# Designing a minibinder against a PHP domain-containing protein

The target is a PHP domain-containing protein from Candidatus Cloacimonadota, possibly a single domain of it.

Target sequence: MGPRAVLSTAKQKNIDLLAITDHNSAANLPAFAALATEYEIVLIPGLEVQSAEEIHTLVFFHDMKSCQAFSRELYDSLLPVKNEPDFFGDQVVIDSEENILRYEEKALINSSRWNFEQLLGKINSAGGFALPAHVDAHSYSIISQLGFIPESKDIVALGITAKCDVNDLYKKIPGLKDFCLIRNSDAHYLKDIGSGTTEFYLKEPTLHEIILACKQKGDRYIKI

Starting minibinder: PKKTENGYLYRVTITLESDAPNRELAVRALSVMNRFVRQYVDDLAKRDNAYRGVEFSRKGNKLIMTFEAELEEEIKTSFEPDDEDATVTIE

A model of the two together, with the target as the first chain:
């Protein structure tokens, strides 16, 4: 899925705010950022992090510079497994015209050596916003790996899958009612873009406003 | 294991016997390794070289992954891989 195809599809699906959360890397975000305004899409910089417990957490930043700095620190923290294309495929970094700029040498699929608590600390220090991913999922979620959601002031919102039945989720895990839920597509194919969306009612299209909406500050709110 | 100036060096072999595709088996082998490392390494963030030399191979329906782990203390407990197709050898 190249940058133009993704952005074009998102525009067709009337998506105003888009996050490209590649697994353990934000190296391809600049390719998307170079084109996003052409499609009238606001790009929220971010990535998906796999901590040592094999928990997926979405992480978002107020600007590209902070996101890229965090992505580099995360890359250095990844367990030192060399990428094996016969097993994991090529891990390319591209520009907006899909020219290959480099191949990532470490396997991005594996875990950081940071545990979840350490990850939250790193995110906070970098000025980022953490969103534990797909908590309704049977694997790679904070609940599937820990059996509960740790108490932390840094966990305000939780991600859910496109197909999540929220009423069923609350029946199974009533404590989740204390959290703001964010539905997203987790798209791997163009057809999956827009399969799960969240409507934000904000004063402006920024991460700051999204965070305020998650905390129900002012006239901001979220519709899933 | 080989005693080193920093502890004890082990060679760990993870074998997954399954017809599944290479990518799935390699990811499962990494998960087994991640469990091993979390069981025996107290603070992974402080140990840059706790494990190294990860290599994959596929022989028939077996995926074989090997790595070295340098631990501060000798292994005195059993390790269970939590993957029904996996066999772990620690030397």
């Amino acid at each position: 899925m190249g940058p133009r195809a993704v952005l074009s599809t998102a525009k067709q699906k009337n998506i105003d705010l888009l996050a490209i959360t590649d697994h353990n890397s934000a190296a391809n975000l600049p390719a998307f950022a170079a084109l996003a305004t052409e499609y009238e899409i606001v790009l929220i910089p971010g990535l998906e992090v796999q901590s040592a417990e094999e928990i997926h957490t979405l992480v978002f930043f107020h600007d590209m510079k902070s996101c890229q700095a965090f992505s580099r620190e995360l890359y250095d923290s990844l367990l030192p497994v060399k990428n094996e294309p016969d097993f994991f495929g090529d891990q390319v970094v591209i520009d907006s015209e899909e020219n290959i700029l480099r191949y990532e040498e470490k396997a991005l699929i594996n875990s950081s050596r940071w545990n979840f608590e350490q990850l939250l600390g790193k995110i906070n220090s970098a000025g980022g916003f953490a969103l534990p991913a797909h908590v309704d999922a049977h694997s790679y979620s904070i609940i599937s790996q820990l059996g509960f959601i740790p108490e932390s002031k840094d966990i305000v919102a939780l991600g859910i899958t496109a197909k999540c039945d929220v009423n069923d989720l609350y029946k199974k895990i009533p404590g989740l009612k204390d959290f703001c839920l964010i539905r997203n597509s987790d798209a791997h194919y163009l057809k999956d873009i827009g399969s799960g969306t969240t409507e934000f009612y904000l004063k402006e299209p920024t991460l700051h406003e999204i965070i305020l909406a998650c905390k129900q500050k002012g006239d901001r709110y979220i519709k899933i | 294991p080989k005693k080193t100036e920093n502890g004890y060096l082990y060679r760990v072999t993870i074998t997954l016997e399954s017809d599944a595709p290479n990518r799935e088996l390699a990811v499962r082998a990494l998960s087994v390794m991640n469990r091993f490392v979390r069981q025996y390494v107290d603070d992974l963030a402080k140990r840059d070289n706790a494990y190294r030399g990860v290599e994959f191979s596929r022989k028939g329906n077996k995926l074989i992954m090997t790595f070295e782990a340098e631990l501060e203390e000798e292994i005195k407990t059993s390790f269970e891989p939590d993957d029904e197709d996996a066999t772990v050898t620690i030397e």

All structures here are models, and every verdict on binding comes from calculation rather than measurement.

## The first helix and the loop at position 51

The first mutant carries Asn22→Pro in the binder's first helix, where the asparagine rests against the target's Phe87. Predicted binding is essentially unchanged, and the starting design remains the baseline. Proline keeps the Phe87 contact, while the binder's Arg23 and Val27 gain packing on the target's Phe87 and Phe88, respectively. The polar amide seems to be dispensable here.

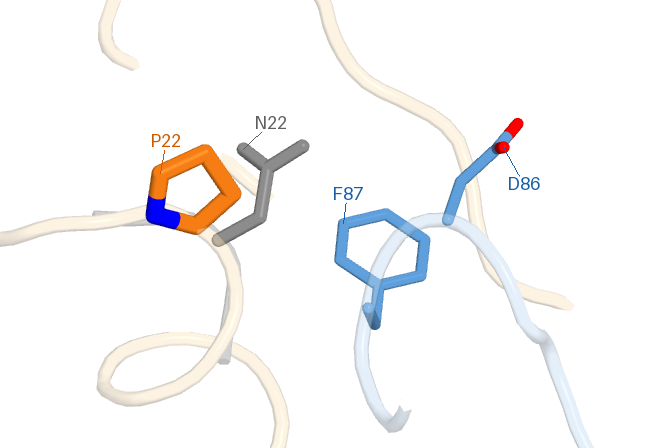
Asn22→Pro beside the target's Asp86 and Phe87, with the old side chain in gray, the new one in orange and target residues in blue. The close-ups each come from a single predicted structure, whose polar contacts are dashed; only those that persist from model to model count as bonds in the text.

The next mutant combines Asn22→Pro with Tyr51→Leu, replacing a loop tyrosine that lies on the target's Leu79. It is predicted to bind more tightly and becomes the baseline, carrying both mutations forward. Leu51 touches the target's Leu79 and Pro80, and the binder's Val27 reaches the target's Ile109. Since proline alone made little difference, the gain probably comes from leucine, whose smaller aliphatic side chain may suit this nonpolar patch better than a phenol ring.

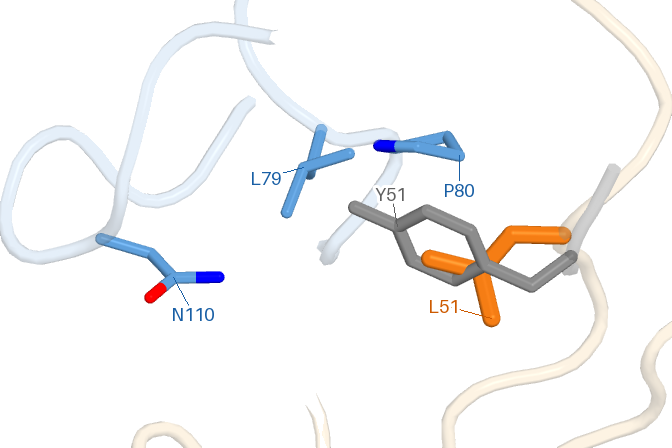
Tyr51→Leu with the target's Leu79, Pro80 and Asn110.

Pro22→Arg and Arg38→Phe together alter residues that contact the target's Phe87 and Glu53, respectively. The calculation disfavors the pair. Arg22 keeps Phe87 and adds a hydrogen bond to the target's Asp86 backbone, while Phe38 lies against the target's Ala52 and Glu53. Removing a positive charge beside a glutamate could outweigh these additions, although the effects of the mutations cannot be separated.

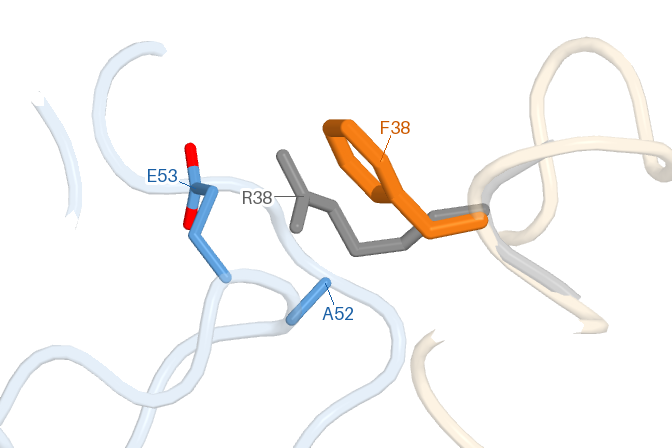
Arg38→Phe next to the target's Ala52 and Glu53.

Arg23→Lys is paired with Ser31→Glu. The arginine packs on the target's Phe87 and hydrogen-bonds to its Phe88 backbone, and the serine hydrogen-bonds to its Glu54. The mutant ranks about level with the baseline and is not adopted. Lys23 retains only the packing, whereas Glu31 leans on Glu54 and finds a hydrogen bond with the target's Tyr140. Gains and losses may cancel, or both substitutions may simply be tolerated.

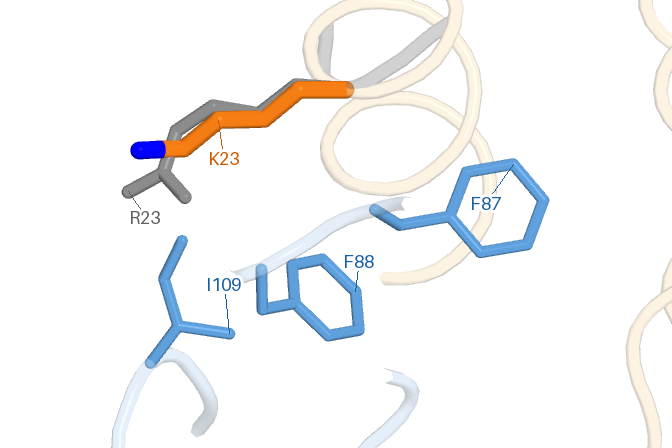
Arg23→Lys near the target's Phe87, Phe88 and Ile109.

## Around the target's Leu79, Arg113 and phenylalanine pair

Asp82→Leu changes a binder loop residue that has no persistent contact with the target. Predicted binding becomes much weaker. Leucine makes no lasting contact either, but the binder's Leu51 leaves the target's Leu79 and Pro80, and its Asp48 loses a backbone hydrogen bond to the target's Arg113. The effect appears indirect: the aspartate may help maintain the binder's shape.

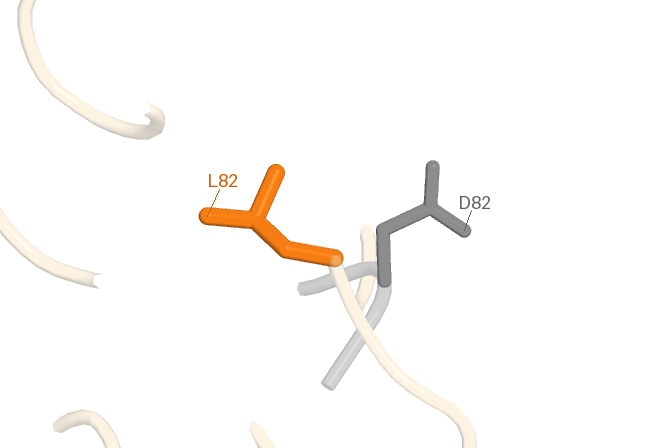
Asp82→Leu, with the old binder laid onto the new pose and no target residue near enough to be drawn.

Arg38→Lys and Leu51→Trp replace the binder residues that meet the target's Glu53 and its Leu79–Pro80 patch. This mutant ranks far lower. Lys38 has no stable partner, Trp51 still touches Leu79 and Pro80, and the binder's Asn34 loses a hydrogen bond to the target's Ser111. The bulky indole may disturb the fit, or lysine may be a poor substitute for arginine despite sharing its charge.

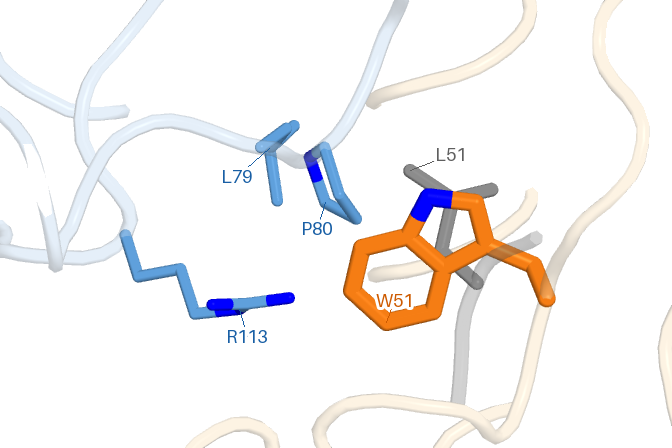
Leu51→Trp with the target's Leu79, Pro80 and Arg113.

Ala26→Leu enlarges a helix residue lying against the target's Phe87 and Phe88, and the accompanying Arg38→Ile removes the arginine beside its Glu53. The mutant is predicted to bind more weakly. Leu26 touches both rings, but the binder's Phe56 loses Phe88, and Ile38 reaches only the target's Ala52. Crowding at the phenylalanines and loss of the Glu53 contact are both plausible causes.

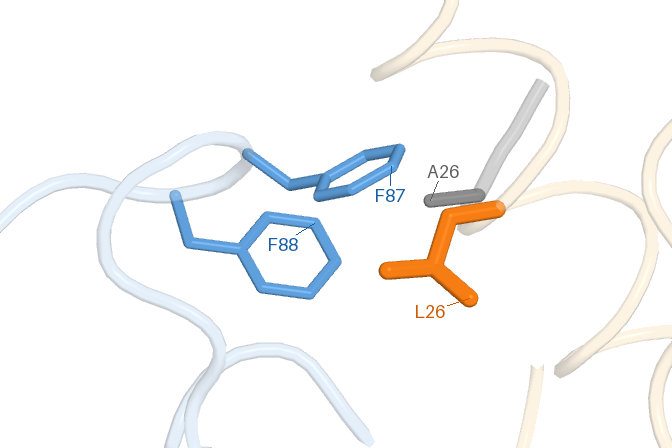
Ala26→Leu against the target's Phe87 and Phe88.

Leu44→Lys puts a positive charge in the binder loop where leucine packs on the target's Arg113. The calculation disfavors it. Lysine makes no steady contact, and the binder's Asp48 backbone again loses its bond to Arg113. Leucine can lie along the hydrocarbon portion of an arginine, whereas lysine is probably repelled by its charged tip.

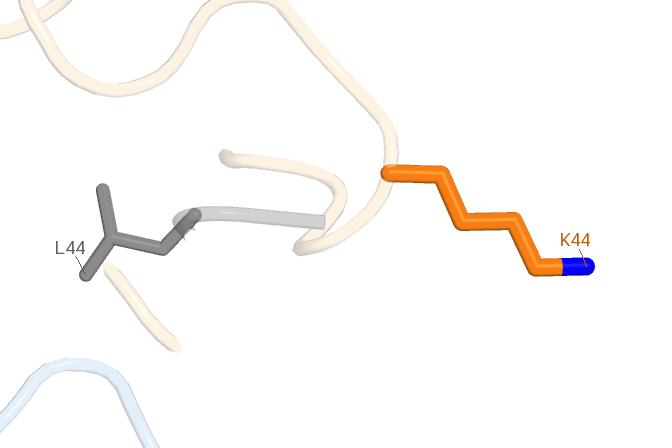
Leu44→Lys, with the old binder laid onto the new pose and no target residue close enough to appear.

Leu51→Ile moves the branch point of the side chain resting on the target's Leu79 and Pro80. The ranking hardly shifts, and leucine is retained. Isoleucine only grazes Pro80, which suggests that a moderately sized aliphatic residue matters more here than these particular contacts.

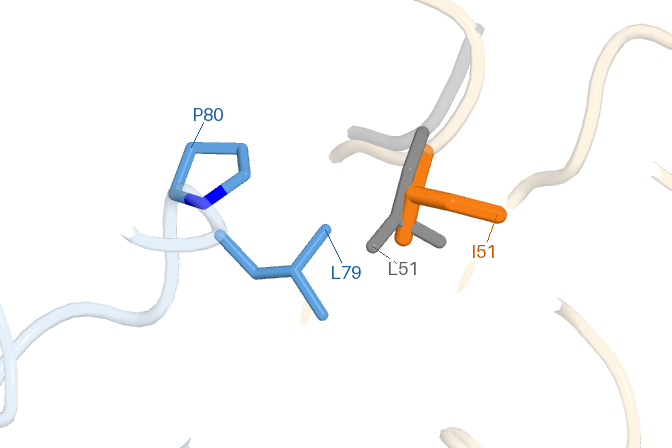
Leu51→Ile beside the target's Leu79 and Pro80.

Leu51→Tyr restores the original residue at the same patch, alongside Phe56→Leu in the binder's second strand, where the ring meets the target's Glu84, Phe87 and Phe88. Weaker binding is predicted. Both replacements keep their predecessors' partners, so the contacts explain little. Undoing the earlier gain at position 51 could account for the decline, leaving the effect of Leu56 uncertain.

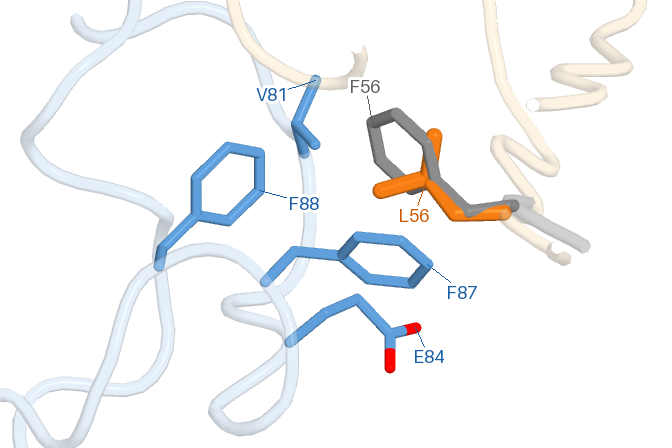
Phe56→Leu among the target's Val81, Glu84, Phe87 and Phe88.

## Along the first helix

Arg23→Met removes the guanidinium group from the residue that packs on the target's Phe87 and bonds to its Phe88 backbone. This mutant ranks lower. Methionine preserves the packing but not the hydrogen bond, and the link from the binder's Asp48 to the target's Arg113 disappears too. Lysine also lacked the Phe88 bond yet was tolerated alongside Glu31, so positive charge may matter more than the bond itself.

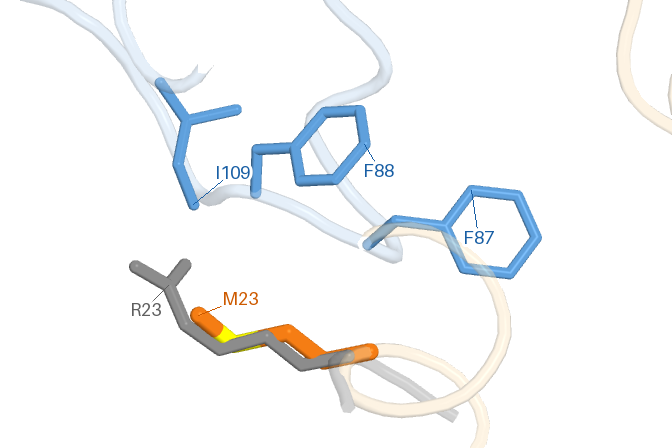
Arg23→Met with the target's Phe87, Phe88 and Ile109.

Pro22→Phe and Arg38→Tyr place aromatic rings at the positions touching the target's Phe87 and Glu53. The combination is disfavored by the calculation. Phe22 stays on Phe87 and Tyr38 covers the target's Ala52 and Glu53, but the binder's Val27 and Leu51 lose the target's Ile109 and Leu79, respectively. Either ring might shift the binder, and the charge beside Glu53 is again missing.

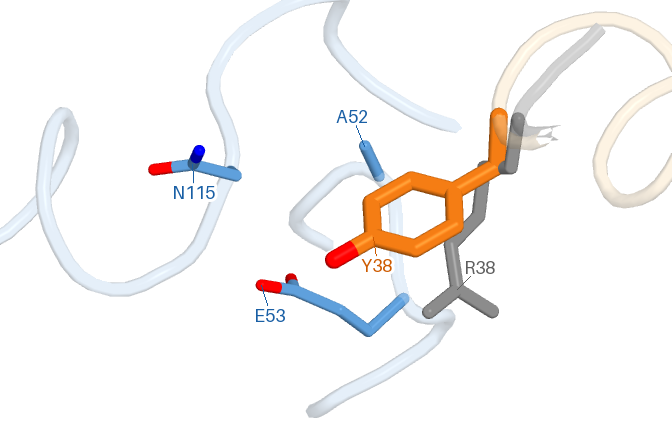
Arg38→Tyr near the target's Ala52, Glu53 and Asn115.

Val37→Leu lengthens a helix residue that makes no sustained contact with the target. Tighter binding is predicted, and this mutant becomes the baseline. Leu37 reaches the target's Leu79, while the binder's Asn34 and Ala45 gain packing on the target's Glu54 and Arg113, respectively. The added carbon probably closes a nonpolar gap, and leucine's greater preference for helices may also help.

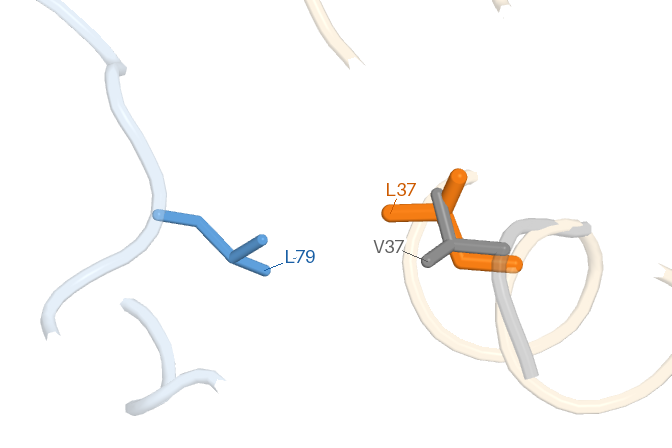
Val37→Leu beside the target's Leu79.

## The binder loop and its helical neighbors

Leu44→Asp and Val54→Tyr replace a leucine now touching the target's Leu79 and Arg113, and a valine resting on its Val81. The mutant ranks much lower. Asp44 keeps only Arg113, and Tyr54 keeps Val81 while hydrogen-bonding to the target's Lys82 backbone. The binder's Asp48 gains a salt bridge to Arg113, but its Leu30 loses Val81 and its Asn34 loses the bond to the target's Ser111. The new polar interactions apparently cannot make up for the disrupted packing, whichever mutation causes it.

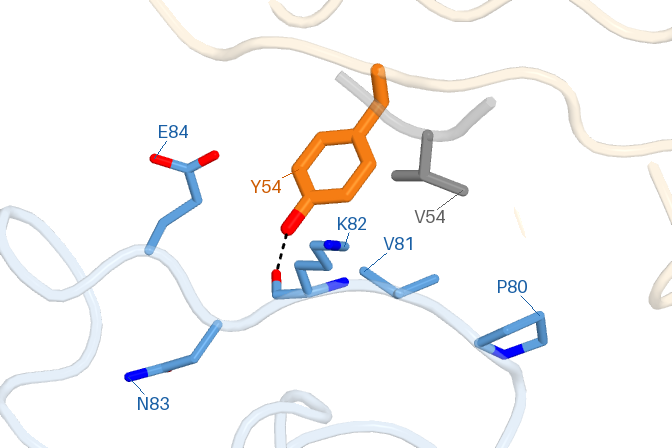
Val54→Tyr with the target's Pro80, Val81, Lys82, Asn83 and Glu84.

Asn34→Thr changes the binder residue that hydrogen-bonds to the target's Glu54, Asn110 and Ser111, while Leu44→Ser shortens the side chain on its Leu79 and Arg113. The calculation strongly disfavors this mutant. Thr34 merely brushes Leu79, Ser44 has no lasting partner, and the binder's Leu37 and Asp43 lose the target's Leu79 and Gln118, respectively. Threonine probably cannot reproduce the reach and hydrogen bonding of the amide, but the loss of Leu44 may be just as costly.

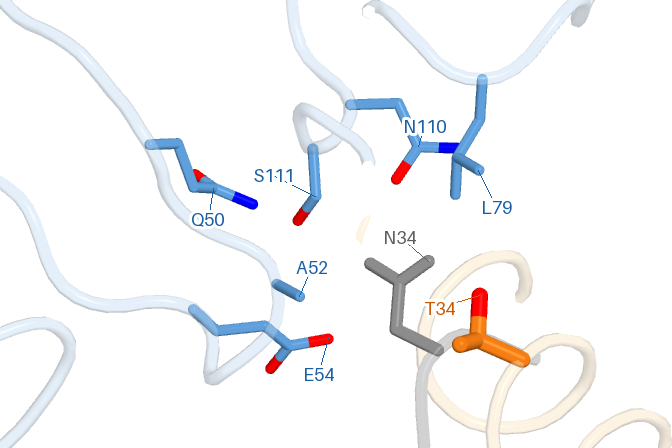
Asn34→Thr with the target's Gln50, Ala52, Glu54, Leu79, Asn110 and Ser111.

Ala26→Gln and Ala45→Arg enlarge the alanines lying against the target's Phe87–Phe88 pair and its Arg113. The mutant is predicted to bind far more weakly. Gln26 touches both rings, but the binder's Phe56 loses Phe88, as it did with Leu26. Arg45 contacts the target's Trp114 and Gln118 instead of Arg113. Crowding at position 26 and charge repulsion at position 45 could each contribute.

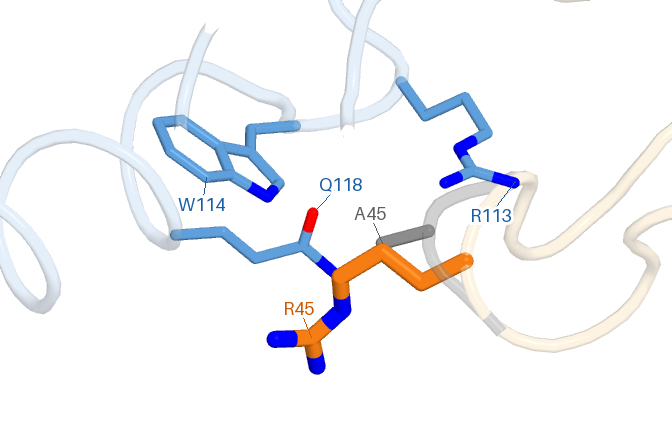
Ala45→Arg near the target's Arg113, Trp114 and Gln118.

## What the target asks of a binder

The best design carries Asn22→Pro, Val37→Leu and Tyr51→Leu. It ranks far above the starting design, and its interface is predicted with confidence.

Final sequence: PKKTENGYLYRVTITLESDAPPRELAVRALSVMNRFLRQYVDDLAKRDNALRGVEFSRKGNKLIMTFEAELEEEIKTSFEPDDEDATVTIE

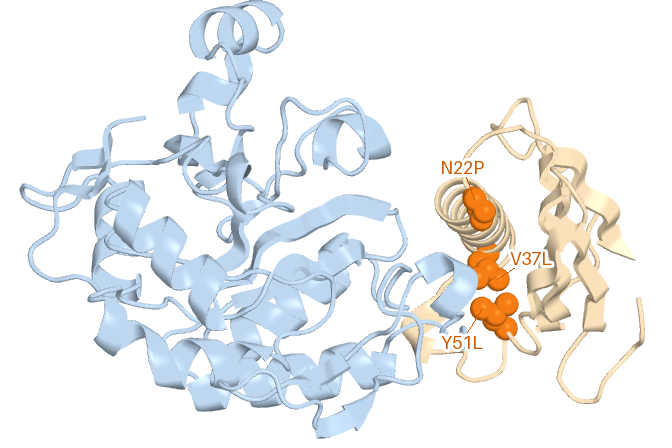
The final complex, with the target in pale blue, the binder in pale orange and side chains that differ from the start as orange spheres.

The predictions favor aliphatic packing around the target's Leu79, supplied by the binder's Leu37, Leu44 and Leu51. Isoleucine serves about equally well at position 51, whereas aromatic residues there appear less suitable. Nearby, the binder's Leu30 and Val54 cover the target's Val81.

The target's Phe87 and Phe88 are enclosed mainly by the binder's Pro22, Arg23, Ala26, Leu30 and Phe56. Here the calculations seem to prefer a small residue at position 26 and a positive one at 23, while position 22 accepts asparagine or proline.

The modelled polar contacts come from the binder's Asn34, bonded to the target's Glu54, Asn110 and Ser111, with Ser31 on Glu54, Asp43 on Gln118 and the Asp48 backbone on Arg113. The predictions support keeping Asn34, and Arg38 beside the target's Glu53, although both were changed only in combination with other positions. They argue against charged or small polar residues at position 44, probably against arginine at 45, and against trading the binder's Asp82 for leucine, even though it makes no steady contact with the target.